# Fitting a nanobody to a single-stranded DNA-binding protein

An exposed protein strand poses a mixed chemical problem: its backbone needs hydrogen-bond partners, its oily side chains need cover, and nearby charges need water or an opposite charge. Here such a surface belongs to a single-stranded DNA-binding protein from Cryobacterium.

Target sequence: MTLHTQQSLSGFIASDPQQSVTENGETRFYVRVGQPHFRREDSGSFTVLEPSFHDLVAYRATADRALTRFAKGDSFVAEGYVRNFQFERDGEVVNREEFVAKKIGHDLARTNYDVDRTRRAVAGTERDALAAQKAVLLEAEHARAGSAVLGM

Starting nanobody: AVQLQASGGGFVQPGGSLRLSCAASGFTISTYDFGWFRQAPGKEREFVSYITARLGTTYYADSVKGRFTISRDNSKNTVYLQMNSLRAEDTATYYCAKASGNWYIMSVESYDYWGQGTQVTVSS

Predicted structure:
Amino acid sequence: MTLHTQQSLSGFIASDPQQSVTENGETRFYVRVGQPHFRREDSGSFTVLEPSFHDLVAYRATADRALTRFAKGDSFVAEGYVRNFQFERDGEVVNREEFVAKKIGHDLARTNYDVDRTRRAVAGTERDALAAQKAVLLEAEHARAGSAVLGM
Amino acid sequence: AVQLQASGGGFVQPGGSLRLSCAASGFTISTYDFGWFRQAPGKEREFVSYITARLGTTYYADSVKGRFTISRDNSKNTVYLQMNSLRAEDTATYYCAKASGNWYIMSVESYDYWGQGTQVTVSS
Repeated sequence: MTLHTQQSLSGFIASDPQQSVTENGETRFYVRVGQPHFRREDSGSFTVLEPSFHDLVAYRATADRALTRFAKGDSFVAEGYVRNFQFERDGEVVNREEFVAKKIGHDLARTNYDVDRTRRAVAGTERDALAAQKAVLLEAEHARAGSAVLGM
Repeated sequence: AVQLQASGGGFVQPGGSLRLSCAASGFTISTYDFGWFRQAPGKEREFVSYITARLGTTYYADSVKGRFTISRDNSKNTVYLQMNSLRAEDTATYYCAKASGNWYIMSVESYDYWGQGTQVTVSS
């Protein structure tokens, strides 16, 4: 069995987030993103080169949360895929690419934040639901002389 | 209060040298990255140099590479910019800044504390 991986993109948010709506009424998140580039010198220092800039989009729930959680300047890591498309401008075909982020998060190494873990306080309710589900599974297993546990 | 005090600017002839200092007060610099920026009249503030806290790795804009050296002295709570082989185009107000850790080093938005500028004027 091999490790499954997906395409990733990392960099920094280079524009203010923009919200739009697709033809199907879905929330769309759009930003420019930058990828930094450096040249290592023989001295061990780095020369900073011009960043490359690209389009990043997200949709639906990812877009809804990203619109309030990302700002120009933030470092990010995204998982998704590159999408290529064409359109006409002034009689010429223009090729564009964009990264479609299925998942996006702040880059841990470049971001100061705290993780809110208060789910443990809500875990009592979640534990009750899991206990009820486990009881149902146990009853089914008694009927088949087996056991299955979903959860914890 | 957290402050960064930039100093050491002045008038110098082309080919000359200056050493800028950025003294921190209200916090210890040892765990933070720092950058130098400059702004000429009528222009946007531009990246000059950057130094990391942990390894002291240094980064330079191509326009200053080989002429400027950023350094830090944690015992004096101070960051420095040694400027050699100065040119007329180096004339600007120079600013030091503490990185916030959230952003690309060339972007001013990646810095949460800024020193007052110190003027560097290079002319014959």

Numbering is sequential along each chain, without an antibody scheme. All structures and outcomes here are computed predictions, and none comes from an assay.

Initially, binder Thr58 and Tyr60 pair with the target's backbone along Phe46 and Val48, while binder Trp103 and Tyr104 lie against target Phe12.

## Step 1

What follows from changing the binder's Leu55 to Asp in CDR2, with Met106 to Gly and Ser107 to Leu in CDR3?

Prediction: The modelled interface improves, and this becomes the running best. Position 106 gives up target Val48, but Leu107 reaches target Phe12, a natural hydrophobic partner. The pose shifts, and binder Glu109 gains a salt bridge to target Lys72. Position 55 has no lasting contact either way. No single change can be credited.

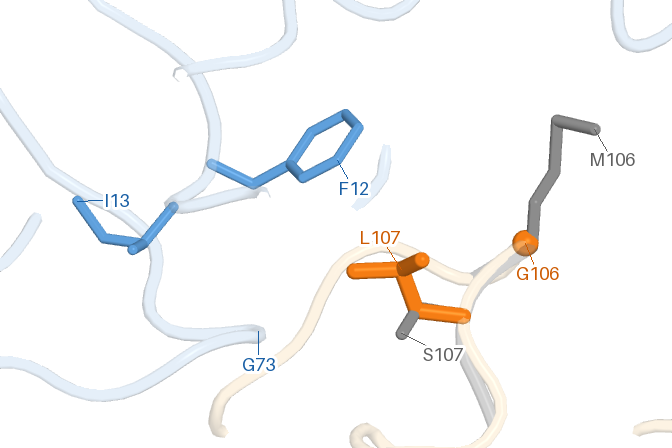
Ser107 to Leu and Met106 to Gly near target Phe12, with old side chains gray, new ones orange and target residues blue. Only one of the repeated predictions is pictured each time, with dashes for its possible hydrogen bonds; the text follows the consensus of the predictions, so the two can differ.

## Step 2

How does Tyr32 to Val in CDR1 fare?

Prediction: Predicted binding is essentially unchanged, so the running best stands. Neither residue steadily engages the target.

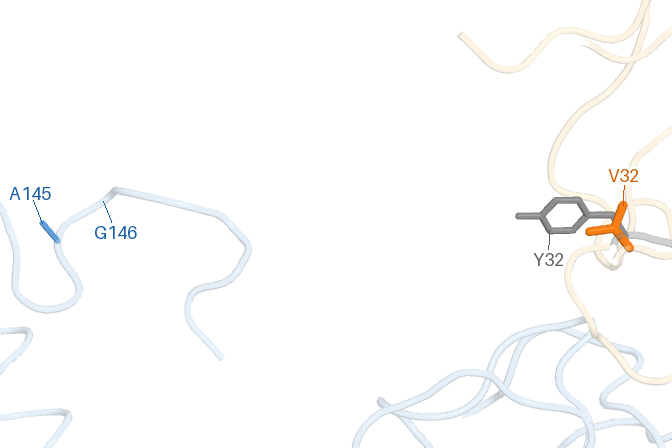
Tyr32 to Val, with target Ala145 and Gly146.

## Step 3

What about Ala53 to Ser and Asp55 to Gly in CDR2, plus Ile105 to Pro in CDR3?

Prediction: The set is predicted to be harmless, but is not kept. The CDR2 positions remain unengaged. In a shifted pose, Pro105 rests on target Phe38, which isoleucine only grazed, and binder Tyr104 joins it. Binder Lys65 loses target Thr47, perhaps offsetting those gains.

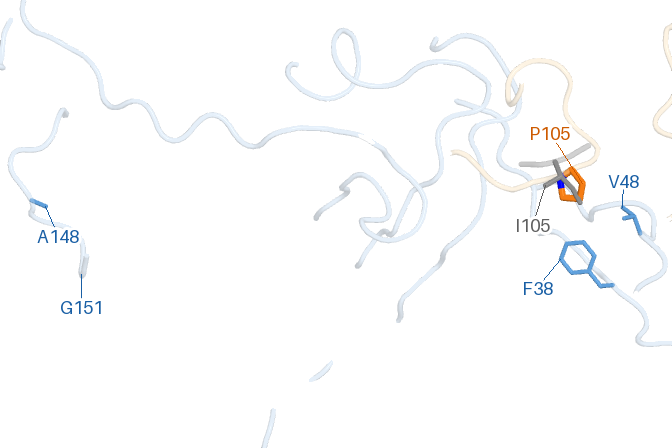
Ile105 to Pro, with target Phe38 and Val48.

## Step 4

What does Tyr104 to Ile do in CDR3?

Prediction: Predicted binding is reduced. Tyrosine spans target Phe12, Pro36 and Pro51, whereas isoleucine retains only Phe12, and the pose shifts. A broad aromatic face probably covers the proline rings better than a branched chain does.

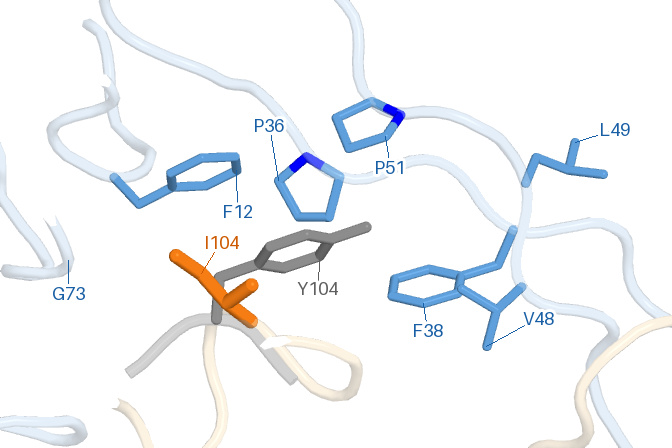
Tyr104 to Ile, with target Phe12, Pro36 and Pro51.

## Step 5

What comes of Asp33 to Ile in CDR1?

Prediction: The calculation strongly disfavors it. The variant cannot be placed reliably on the target. Asp33 has no steady target partner, so contacts do not explain this.

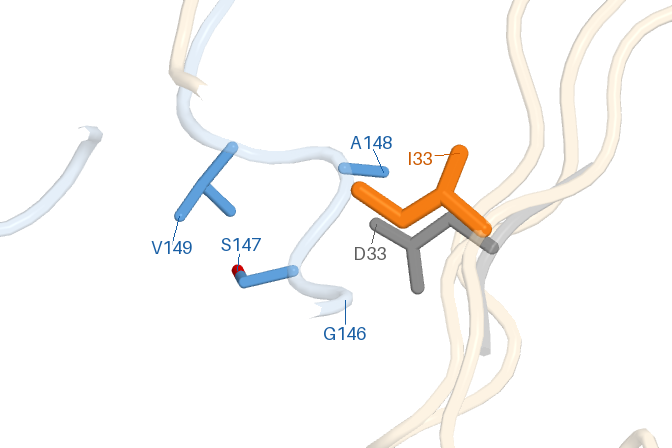
Asp33 to Ile, overlaid on the earlier pose, with target Gly146 through Val149.

## Step 6

How do Tyr50 to Trp and Thr58 to Asn in CDR2 combine with Tyr104 to Trp in CDR3?

Prediction: The modelled interface deteriorates. Position 50 stays unengaged, and Asn58 preserves the backbone bond to target Phe46. Trp104, however, loses target Phe12, Pro36 and Pro51. Its larger ring may fit poorly, though this step does not isolate it.

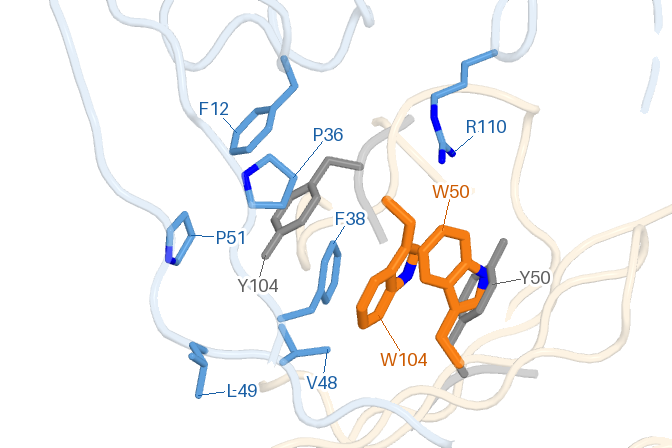
Tyr104 to Trp and Tyr50 to Trp, with target Phe12, Pro36 and Pro51.

## Step 7

What is the effect of Asp33 to Ser in CDR1?

Prediction: The predicted effect is negative. Neither residue holds the target, but the pose shifts and binder Glu109 loses its salt bridge to target Lys72. With isoleucine also disfavored, aspartate may support the binder's loops indirectly.

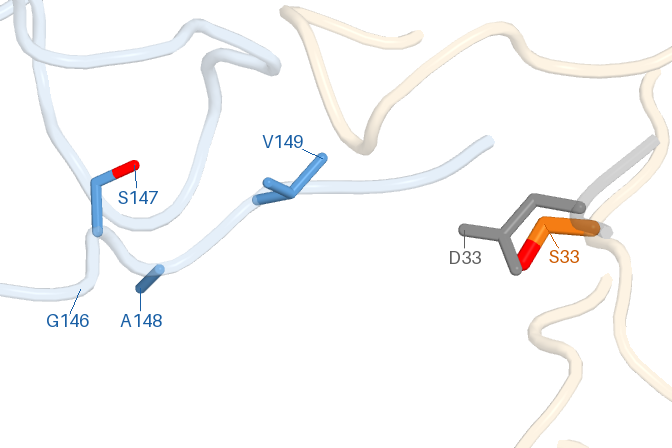
Asp33 to Ser, with target Gly146 through Val149.

## Step 8

What happens with Tyr59 to His in CDR2, alongside Ile105 to Leu and Leu107 to Phe in CDR3?

Prediction: Predicted binding is greatly reduced. In the running best, Tyr59 covers target Phe38, Phe46 and Val48, Ile105 skims that patch, and Leu107 meets target Phe12. The variant has no dependable placement, so the cause remains unresolved.

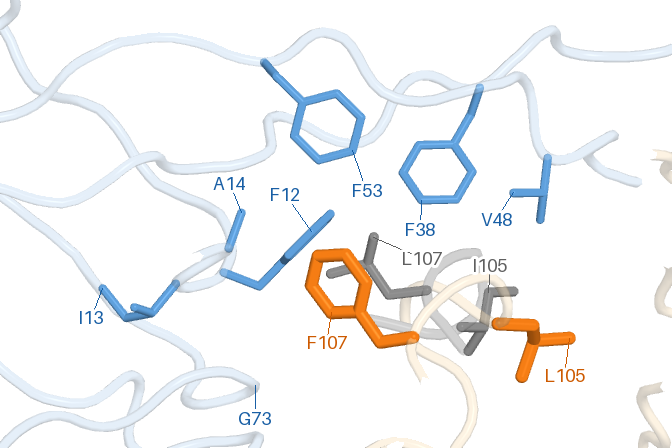
Leu107 to Phe and Ile105 to Leu, with target Phe12, Phe38 and Val48.

## Step 9

How does the design respond to Tyr59 to Val in CDR2?

Prediction: The change is predicted to be harmful. Valine keeps target Phe38 and Phe46 but loses Val48, suggesting that it is too short to span this hydrophobic patch. Binder Ile105 settles against Phe38 without making up the loss.

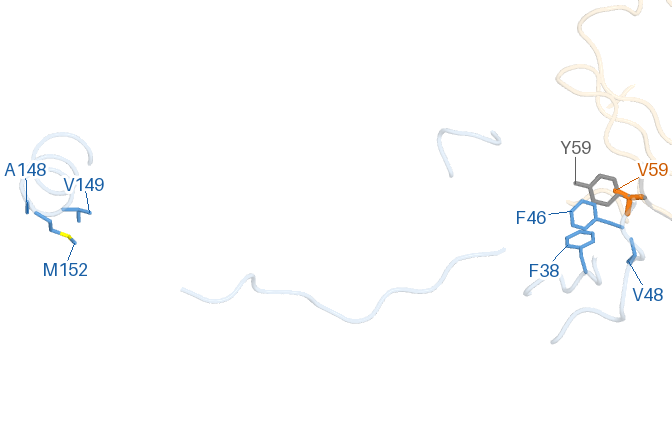
Tyr59 to Val, with target Phe38, Phe46 and Val48.

## Step 10

What does Trp103 to Leu do in CDR3?

Prediction: Predicted binding is improved, and the change joins the running best. The hydrogen bond from Trp103's backbone to target Ser75 disappears, and leucine only brushes target Gly73, Ser75 and Arg110. As the pose shifts, however, the backbone of binder Asn102 bonds to Arg110. The benefit may come from letting the loop settle differently.

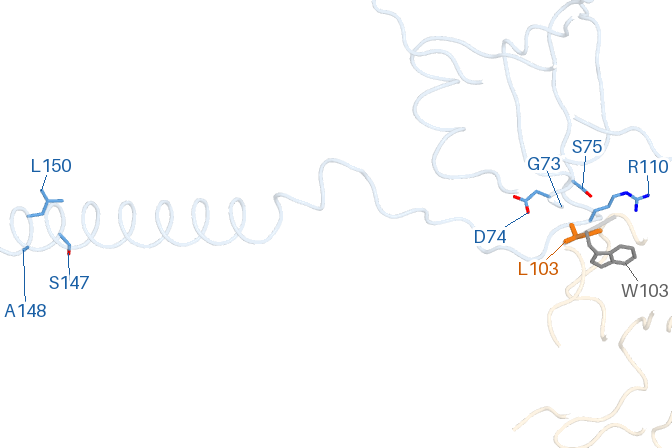
Trp103 to Leu, with target Gly73, Ser75 and Arg110.

## Step 11

What about Thr58 to Ser in CDR2, with Tyr104 to Asn and Leu107 to Tyr in CDR3?

Prediction: The calculation disfavors the set. Ser58 keeps the backbone pairing. Tyr104 by now covers target Phe12, Pro36, Phe38 and Pro51, but asparagine retains only Phe12. Tyr107 leaves Phe12 and merely grazes target Pro51 and Phe53. Binder Asn102 and Leu103 find new partners, but the lost hydrophobic cover probably matters more.

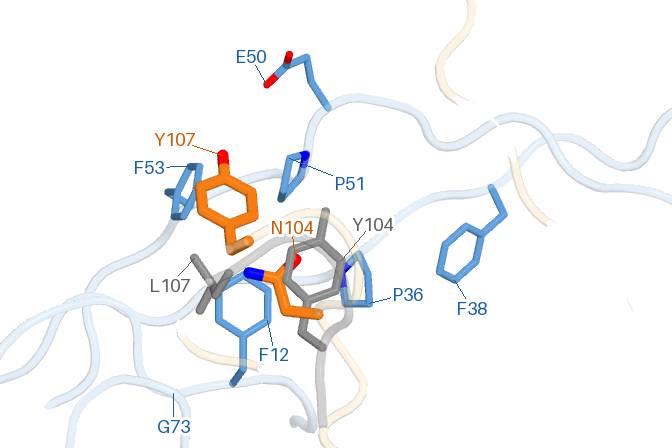
Tyr104 to Asn and Leu107 to Tyr, with target Phe12, Pro51 and Phe53.

## Step 12

How does Tyr59 to Asp in CDR2 fare with Gly101 to Ala and Leu103 to Tyr in CDR3?

Prediction: The predicted effect is strongly negative. No trustworthy pose emerges. Gly101 and Leu103 have little contact to lose, so placing a charge at Tyr59's oily patch is a plausible, unproven cause.

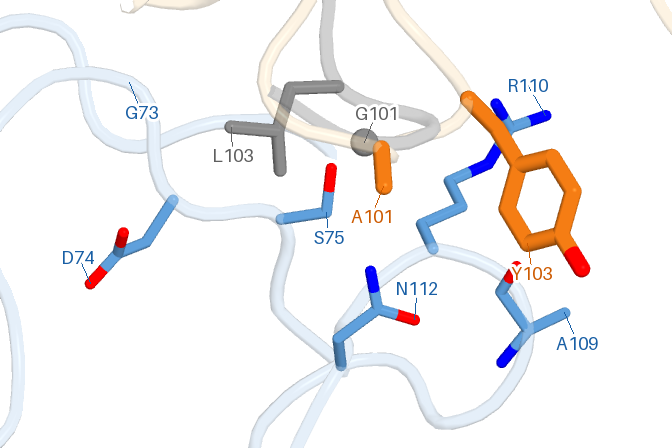
Leu103 to Tyr and Gly101 to Ala, overlaid on the earlier pose, with target Ser75 and Arg110.

## Step 13

What follows from Thr57 to Asp and Tyr59 to Phe in CDR2, plus Ser100 to His in CDR3?

Prediction: Predicted binding is about unchanged, and the running best stays. Asp57 still touches target Phe46, and position 100 remains unengaged. Phe59 keeps all of tyrosine's partners, suggesting that the ring matters more than the hydroxyl.

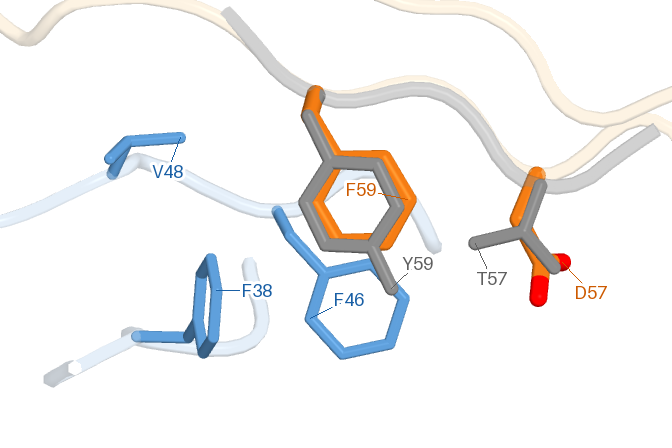
Tyr59 to Phe and Thr57 to Asp, with target Phe38, Phe46 and Val48.

## Step 14

What do Asn102 to Tyr, Leu103 to Tyr and Glu109 to Ala do together in CDR3?

Prediction: The modelled interface deteriorates sharply. Position 102 moves its backbone bond from target Arg110 to Ser75 and lies along Arg110, Thr111 and Asn112. Tyr103 meets target Gly73 and Asp74. Ala109 loses the salt bridge to target Lys72, which may outweigh the added packing, although the effects cannot be separated.

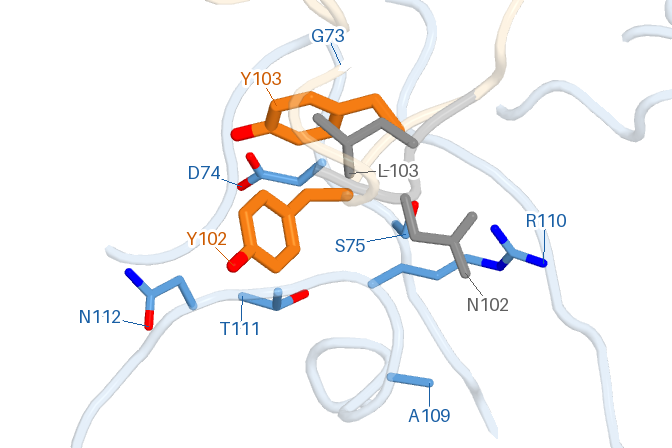
Asn102 to Tyr and Leu103 to Tyr, with target Gly73, Ser75 and Arg110.

## Step 15

What comes of the binder's Asp112 to Ala in CDR3?

Prediction: Predicted binding is reduced. Neither residue contacts the target steadily, yet binder Asn102 loses its bond to target Arg110. The aspartate may help shape the loop.

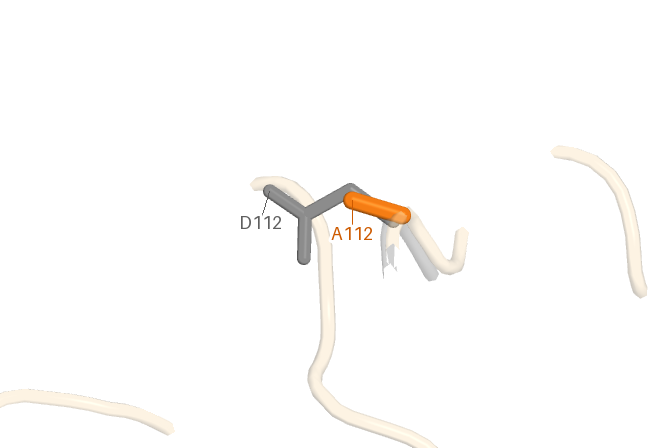
Asp112 to Ala, with no target residue near enough to draw.

## Step 16

How does Thr57 to Trp in CDR2 fare?

Prediction: It is predicted to be very harmful. Threonine sits against target Phe46, while the variant finds no reliable pose. Since aspartate is tolerated in step 13, tryptophan's bulk may disturb the neighboring strand pairing.

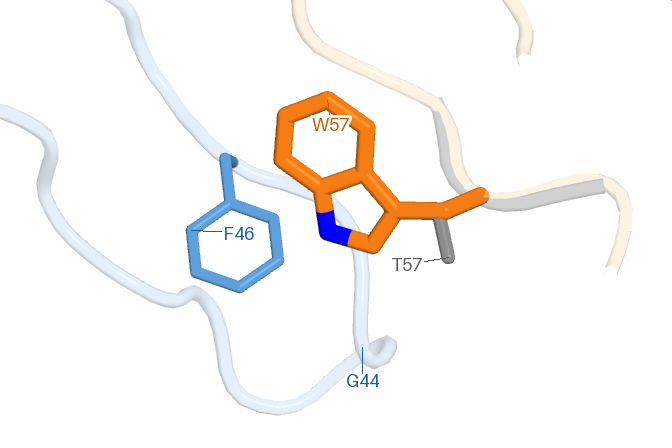
Thr57 to Trp, overlaid on the earlier pose, with target Gly44 and Phe46.

## Step 17

What is the effect of Tyr59 to Glu in CDR2?

Prediction: The change is heavily disfavored by the calculation. The binder's placement becomes uncertain. Target Phe38, Phe46 and Val48 offer a carboxylate little in exchange for its water, which probably explains why it cannot replace the ring.

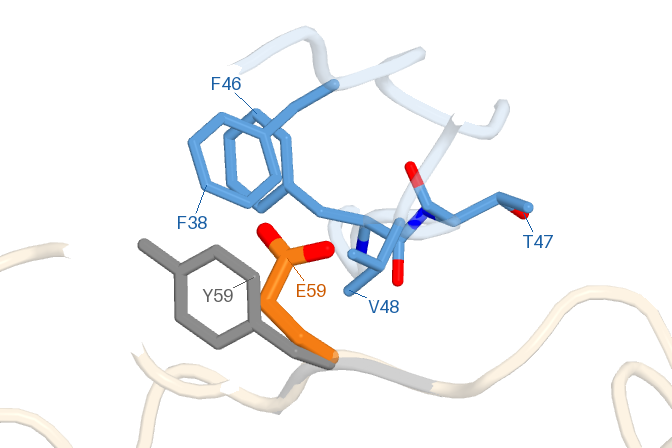
Tyr59 to Glu, overlaid on the earlier pose, with target Phe38, Phe46 and Val48.

## Step 18

What happens with Asn102 to Ser, Leu103 to Val and Tyr104 to Phe in CDR3?

Prediction: Predicted binding is greatly reduced. Ser102 loses the bond to target Arg110, while Val103 leans on Arg110 and bonds through its backbone to target Ser75. Phe104 keeps target Phe12, Pro36 and Pro51 but loses Phe38. These modest differences do not fully explain so large a drop.

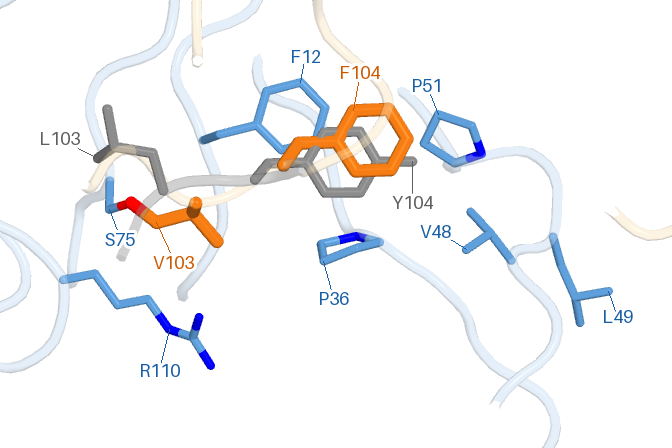
Tyr104 to Phe and Leu103 to Val, with target Phe12, Pro51 and Arg110.

## The overall best and what the target wants

The best design carries Leu55 to Asp, Met106 to Gly and Ser107 to Leu from step 1, and Trp103 to Leu from step 10. Its predicted binding is much improved over the start, with moderate confidence in the modelled interface.

Final sequence: AVQLQASGGGFVQPGGSLRLSCAASGFTISTYDFGWFRQAPGKEREFVSYITARDGTTYYADSVKGRFTISRDNSKNTVYLQMNSLRAEDTATYYCAKASGNLYIGLVESYDYWGQGTQVTVSS

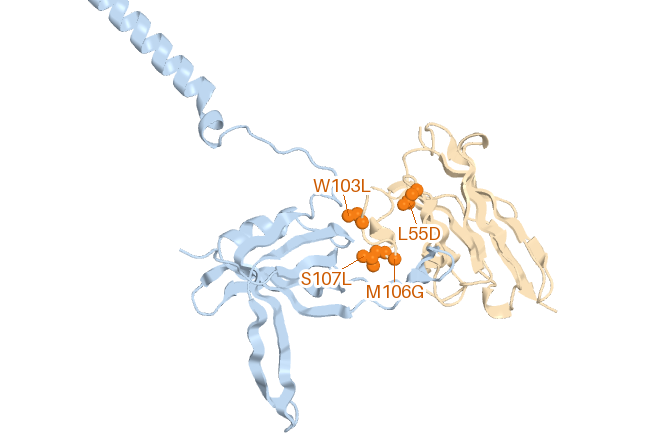
The final complex, with the target pale blue, the binder pale orange and changed side chains as orange spheres.

The predictions favor backbone pairing from binder positions 58 and 60 to target Phe46 and Val48, with a small residue at 57 and tyrosine or phenylalanine at 59. In CDR3, they favor Tyr104 across the target's phenylalanines and prolines, Leu107 against Phe12, and leucine at 103 beside Asn102's bond to target Arg110. Salt bridges join binder Asp62, Lys65 and Glu109 to target Arg39, Glu41 and Lys72, respectively.

They disfavor bulk at 57, an acidic or short side chain at 59, and every tested design that replaces Tyr104. They also favor keeping binder Asp33 and Asp112, although neither steadily touches the target.